# A nanobody against a helical patch of protein adenylyltransferase

A phenylalanine projects from a helix of the target, a protein adenylyltransferase, with leucine, alanine and serine beside it and charged residues farther out. A nanobody is set against this patch. All structures and binding effects here are computed, and none has been tested experimentally.

Target sequence: MRRDAALKILREHKQELEGRYGVTRLGIFGSVARDEAAEDSDVDVVVEMAPDLFGRASLKEELETILGAKVDLVRYWRRMNHYLKRRIDMEAHYV

Starting nanobody: QVKLEESGGGLVQAGRSLRLSCAASEHLSSLLLMGWFRQAPGKERESVAVIVIRSGSTSYADSVKGRFTISRDNAKKTLYLQMNSLKPEDTAVYYCAALRPGYTRDLSWGQGTQVTVSS

This is the structural model for those sequences.
Amino acid sequence: MRRDAALKILREHKQELEGRYGVTRLGIFGSVARDEAAEDSDVDVVVEMAPDLFGRASLKEELETILGAKVDLVRYWRRMNHYLKRRIDMEAHYV
Amino acid sequence: QVKLEESGGGLVQAGRSLRLSCAASEHLSSLLLMGWFRQAPGKERESVAVIVIRSGSTSYADSVKGRFTISRDNAKKTLYLQMNSLKPEDTAVYYCAALRPGYTRDLSWGQGTQVTVSS
Repeated sequence: MRRDAALKILREHKQELEGRYGVTRLGIFGSVARDEAAEDSDVDVVVEMAPDLFGRASLKEELETILGAKVDLVRYWRRMNHYLKRRIDMEAHYV
Repeated sequence: QVKLEESGGGLVQAGRSLRLSCAASEHLSSLLLMGWFRQAPGKERESVAVIVIRSGSTSYADSVKGRFTISRDNAKKTLYLQMNSLKPEDTAVYYCAALRPGYTRDLSWGQGTQVTVSS
């Protein structure tokens, strides 16, 4: 999936996702964000939201439907894995 | 609305195991997610474990990882929670929950089953 296509889809659904799941930021990172992804690559999605195990599972399923691709969903928070946090800080494109 | 009925709660000694069951009124394949929540006296209900029905993917709260296992038996329309190495802080009412497709937050809930872990 191309970066701009993913961002457009996420932008179009952002308001619904914010209302339904309490998402305060929504973005992509990884190979799609670098525009280096293969057509069938997973999409790395980053969100800011309160801890919510059920909500994150539901959000991941909804994101896979609207993007038409597998999604690796990551919640951004201050004590997350240091290497992953650094990658997101450098690469993420937020909508 | 799917009907959910929990069973298997009781009084157990710390370090022991218990298995909870949740019987559903319909085939599990009609559901998007199922999971277990718990609520201790004076505390907010918290999610413990979730399973995505279609894929079988599971997730757990940090407080129970490595000790609890969520599973299901589609033929019996039943969700399970295997609870190993129980601790007094696991004492709570445990609730089964389900979410239908449609990406709403309208969960169906069971009535709950009490788990009490003595030291």

Numbering runs sequentially along each chain, not by an antibody scheme. The phenylalanine is target Phe54, initially surrounded by binder Leu33, Phe37, Val50 and Leu107, while CDR3 reaches across to target Arg20 and Tyr21. Each variant is made from, and compared with, the incumbent, the best design so far.

## R105Q

Binder Arg105, in CDR3, lies against target Arg20 and Tyr21, hydrogen-bonds to the Arg20 backbone and forms a salt bridge with Asp52. Glutamine leaves predicted binding essentially unchanged and is not kept. It retains only the Arg20 packing, which suggests the salt bridge is dispensable.

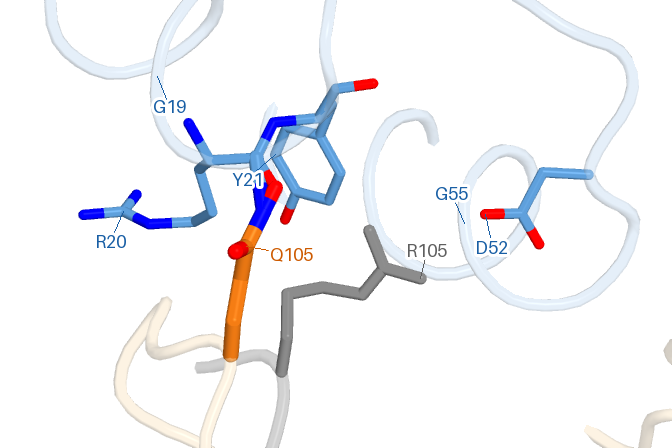
R105Q, with the old side chain gray, the new one orange, and target residues including Arg20, Tyr21 and Asp52 blue. Only one of the repeated predictions is pictured each time, with dashes for its possible hydrogen bonds; the description keeps to bonds found in a majority of the models.

## V50L

In CDR2, binder Val50 touches target Leu53, Phe54 and Ala57. Leucine brings a large predicted loss. No reliable binding arrangement emerges, perhaps because the space cannot take a longer side chain.

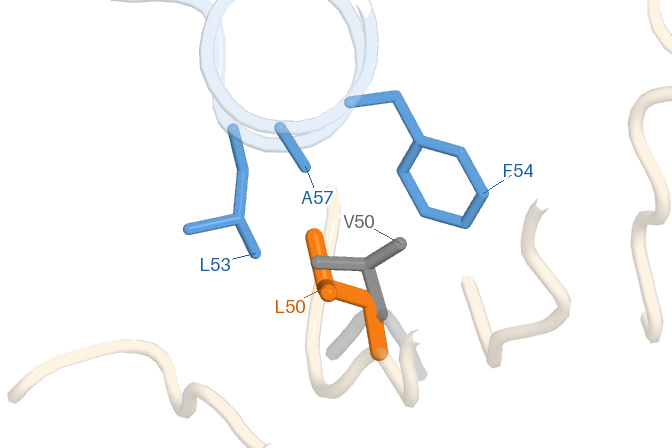
V50L beside target Leu53, Phe54 and Ala57.

## L33G

Binder Leu33, in CDR1, rests on target Phe54, Ala57 and Ser58. With glycine, the predicted loss is large. The nanobody cannot be placed with confidence, plausibly because glycine removes hydrophobic cover from Phe54 and loosens the loop.

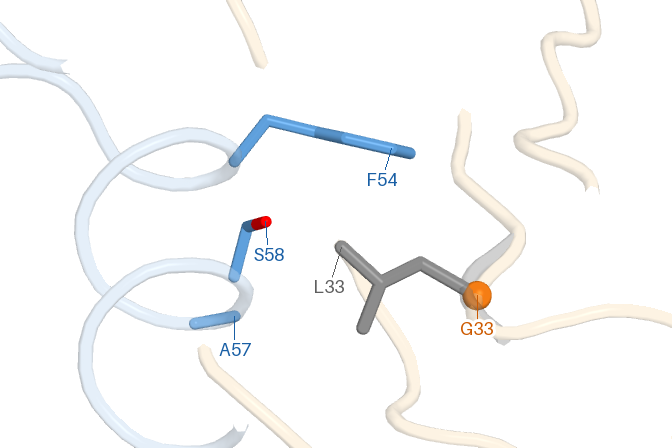
L33G, overlaid on the incumbent's pose, with target Phe54, Ala57 and Ser58.

## L99Y

Binder Leu99, in CDR3, only grazes target Ser58. Tyrosine produces a large predicted loss. It too just brushes Ser58, while binder Leu32, Arg54 and Tyr103 lose interactions with target Glu61, Glu64 and Arg20, respectively. The ring may displace neighboring loops without adding anything itself.

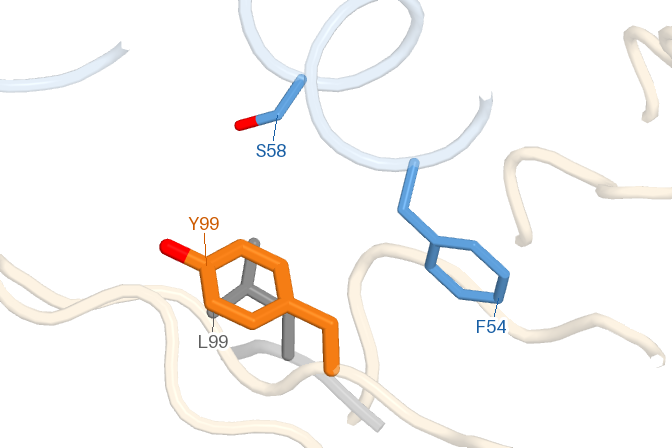
L99Y near target Phe54 and Ser58.

## G35N

Binder Gly35, in CDR1, is just within reach of target Phe54. Mutation to asparagine gives a large predicted loss. No convincing complex forms, and a polar amide probably fits poorly so close to the ring.

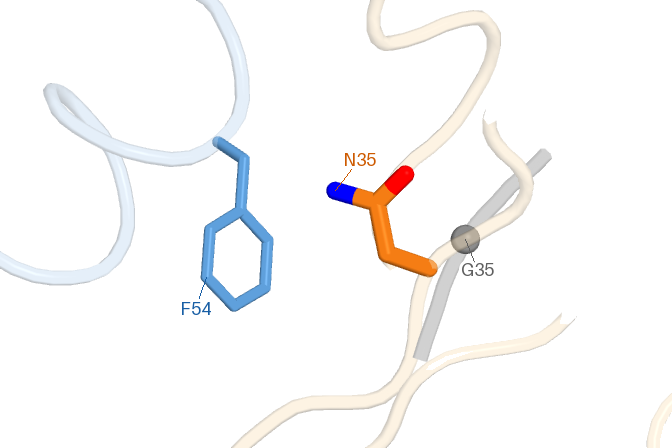
G35N next to target Phe54.

## V50I+Y103H

Binder Val50 meets target Leu53, Phe54 and Ala57. Binder Tyr103, in CDR3, leans on target Arg20 and Glu62, with a backbone hydrogen bond to Arg20 and a further hydrogen bond to Thr65. Changing both causes a large predicted loss. The pose becomes uncertain, and neither mutation can be blamed individually.

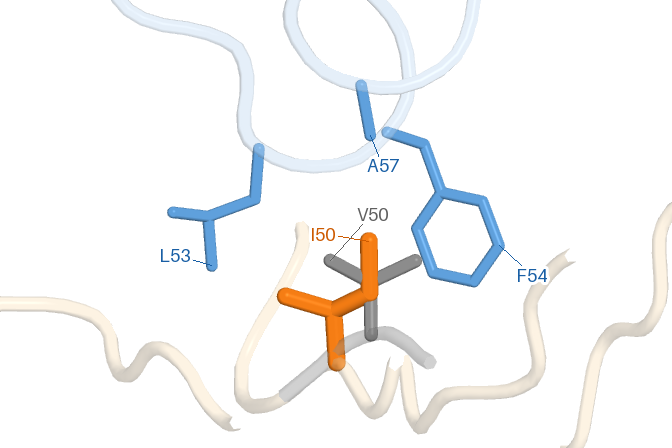
The V50I mutation with target Leu53, Phe54 and Ala57.

## R105W

Tryptophan replaces binder Arg105, the partner of target Arg20, Tyr21 and Asp52. The prediction is about level, so the incumbent stays. The indole lies against target Arg20, Glu61 and Glu62, and binder Ser47 gains a hydrogen bond to the target Phe54 backbone. Other binder contacts with Glu61 and Arg20 disappear, possibly cancelling any benefit.

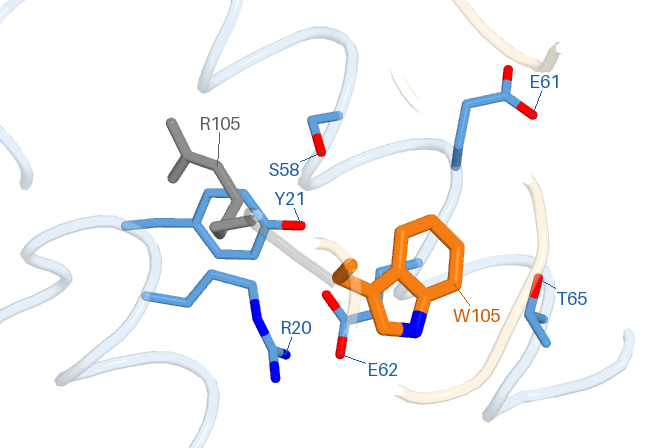
R105W, with the old binder overlaid on the new pose, near target Arg20, Glu61 and Glu62.

## L33Y+S59W

Binder Leu33 covers target Phe54, Ala57 and Ser58, while binder Ser59, in CDR2, touches target Leu53. Two aromatic replacements yield a large predicted loss. Without a trustworthy pose, this pair alone cannot tell us which is responsible.

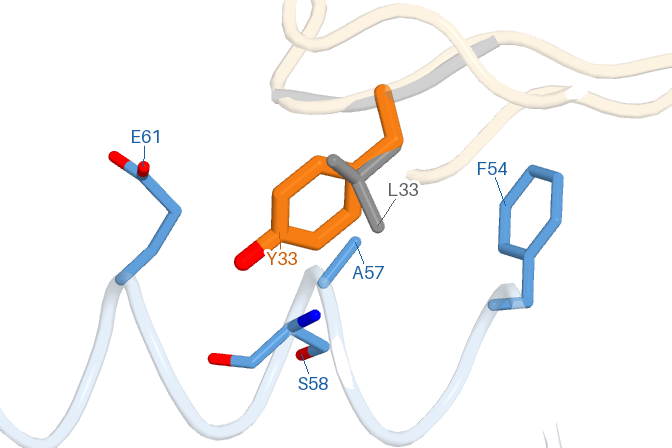
L33Y from the double variant, overlaid on the incumbent's pose, with target Phe54, Ala57, Ser58 and Glu61.

## L33Y

Now only binder Leu33 changes, at its seat on target Phe54, Ala57 and Ser58. A large predicted loss follows. The complex is again poorly defined, so this mutation is enough to account for the preceding result. Tyrosine is probably too bulky here.

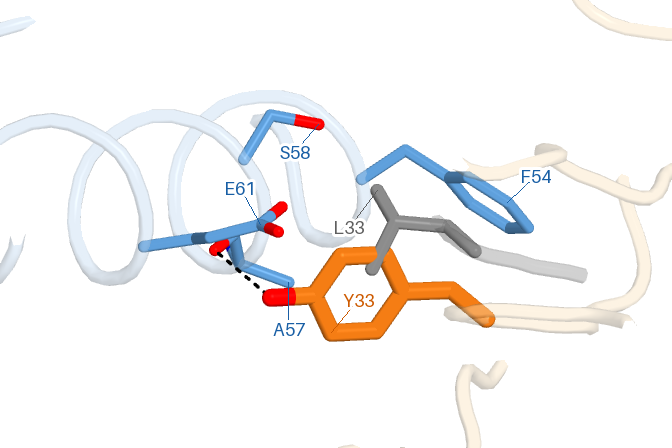
L33Y beside target Phe54, Ala57, Ser58 and Glu61.

## L32Y+L33V

In CDR1, binder Leu32 touches target Glu61, and binder Leu33 meets target Phe54, Ala57 and Ser58. Together the mutations incur a large predicted loss. Yet Val33 keeps the same partners, and Tyr32 contacts target Glu61 and Glu62 and hydrogen-bonds to their backbone. The contacts do not explain this result.

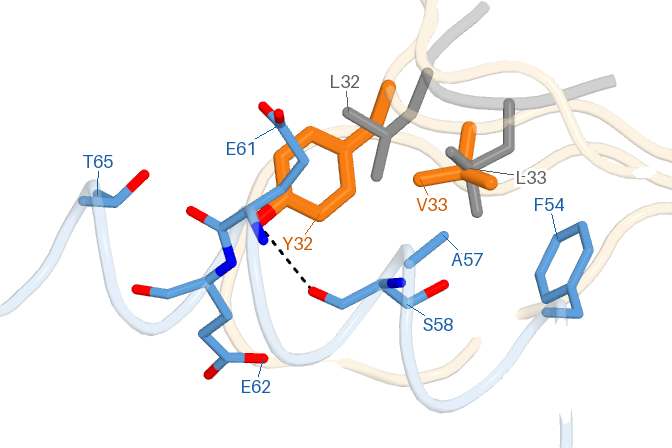
L32Y+L33V with target Phe54, Ala57, Ser58, Glu61 and Glu62.

## Y103F

Binder Tyr103 sits against target Arg20 and Glu62, bonding to Arg20 through the backbone and also to Thr65. Removing its hydroxyl gives a predicted gain, and this variant becomes the incumbent. Phe103 keeps the backbone bond and contacts target Arg20, Glu61, Glu62 and Thr65, while binder Leu99 now reaches target Phe54. A plain ring may settle better on the aliphatic parts of those polar side chains.

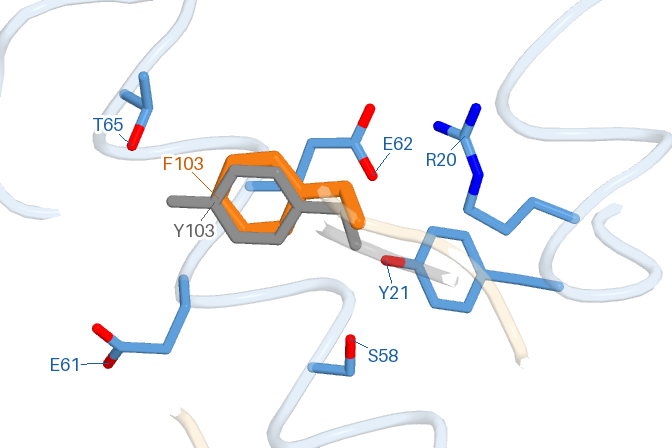
Y103F among target Arg20, Glu61, Glu62 and Thr65.

## R105Q with Phe103 in place

Binder Arg105 still engages target Arg20, Tyr21 and Asp52. Glutamine makes no appreciable predicted difference, and arginine stays. Gln105 lies against target Arg20 and Tyr21 and hydrogen-bonds to Ser58, which may offset the missing salt bridge and backbone bond.

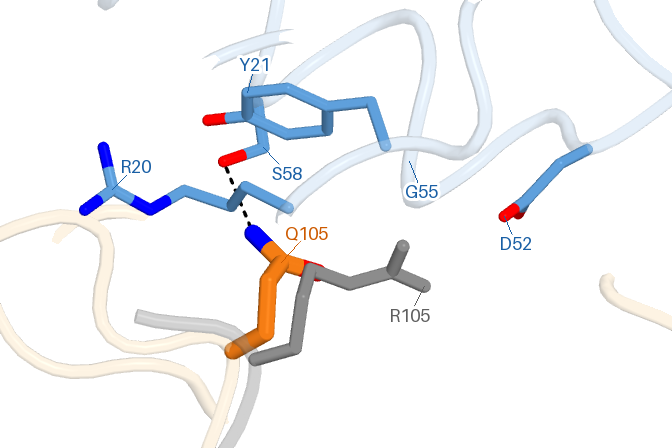
R105Q near target Arg20, Tyr21, Asp52 and Ser58.

## R105I

Isoleucine takes the place of binder Arg105 beside target Arg20, Tyr21 and Asp52. The result is a predicted loss. Only the Arg20 packing survives. Unlike arginine, glutamine and tryptophan, isoleucine branches at its beta carbon and has no side-chain hydrogen-bond donor, and either difference could matter.

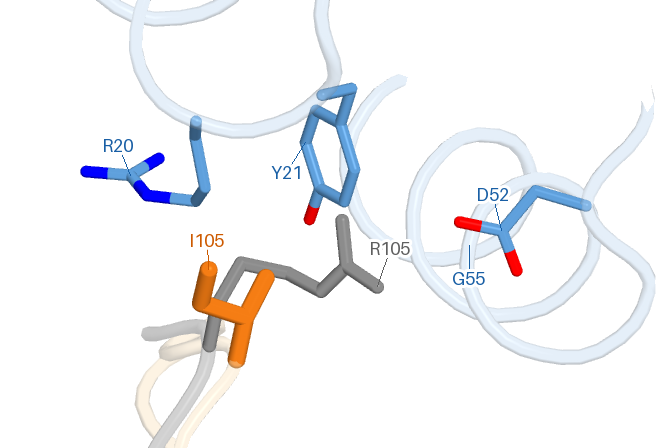
R105I near target Arg20, Tyr21 and Asp52.

## S59W

Binder Ser59 touches only target Leu53. Tryptophan delivers a predicted gain and is carried forward with Phe103. The indole spans target Leu53, Arg56, Ala57 and Lys60, although binder Leu32 leaves target Glu61. The likely benefit is burial of more helix surface, including the long stems of arginine and lysine.

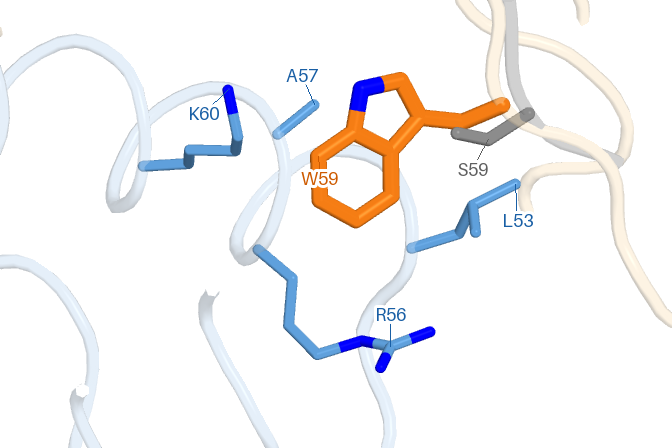
S59W with target Leu53, Arg56, Ala57 and Lys60.

## G35A+R105Q

Binder Gly35 scarcely meets target Phe54, while binder Arg105 contacts target Arg20 and Tyr21 and pairs with Asp52. The combination is a predicted gain, and both mutations enter the incumbent. Ala35 presses on target Phe54, and Gln105 keeps the Arg20 and Tyr21 packing while hydrogen-bonding to target Tyr21 and Ser58. A methyl may fill a gap that asparagine cannot suit. Glutamine's earlier neutrality points toward alanine, but neither mutation is isolated in this background.

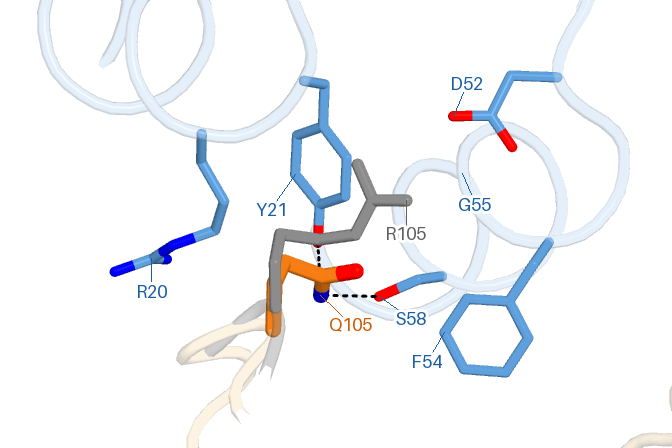
The R105Q mutation with target Arg20, Tyr21, Asp52, Phe54 and Ser58.

## W59S+F103Y

Binder Trp59 covers target Leu53, Arg56, Ala57 and Lys60, and binder Phe103 lies on target Arg20, Glu61 and Glu62. Restoring both starting residues leads to a large predicted loss. Ser59 hardly reaches Leu53, and Tyr103 keeps only its Glu62 packing and backbone bond to Arg20. The shrunken contact at both sites is a likely cause, consistent with the earlier single mutations.

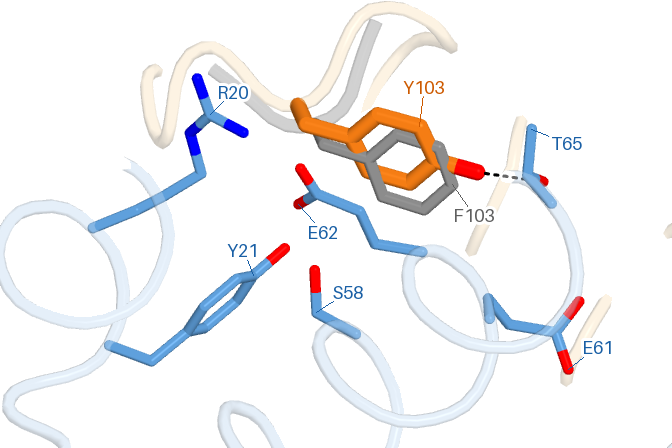
The F103Y mutation with target Arg20, Glu61, Glu62 and Thr65.

## G35A+S59W+Y103F+R105Q

The best design carries these four mutations, with a large predicted gain over the start and a confidently modeled interface.

Final nanobody: QVKLEESGGGLVQAGRSLRLSCAASEHLSSLLLMAWFRQAPGKERESVAVIVIRSGSTWYADSVKGRFTISRDNAKKTLYLQMNSLKPEDTAVYYCAALRPGFTQDLSWGQGTQVTVSS

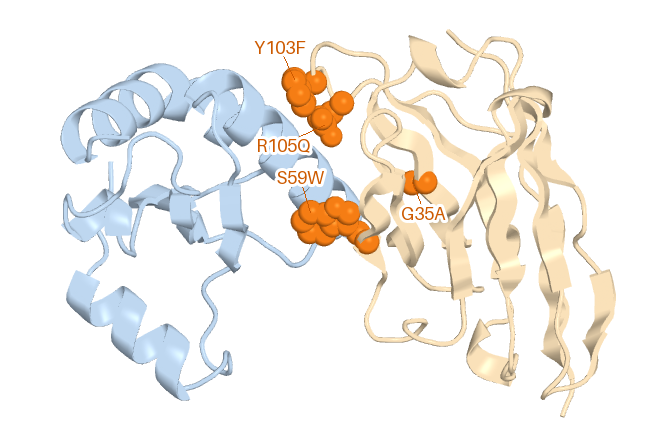
The final complex, with the target pale blue, the binder pale orange and side chains that differ from the start as orange spheres.

The predictions favor a closely fitted hydrophobic cup around target Phe54, built from binder Leu33, Ala35, Phe37, Val50, Leu99 and Leu107. On its flanks they favor aromatic binder residues: tryptophan at 59, lying along the target helix from Leu53 to Lys60, and phenylalanine at 103, against target Arg20, Glu61 and Glu62. Binder position 105 needs no positive charge, and glutamine there offers hydrogen bonds to target Tyr21 and Ser58.

The cup appears to leave little freedom in size or polarity. In the binder, the predictions argue against glycine or tyrosine at 33, asparagine at 35, leucine at 50 and tyrosine at 99, and less strongly against isoleucine at 105.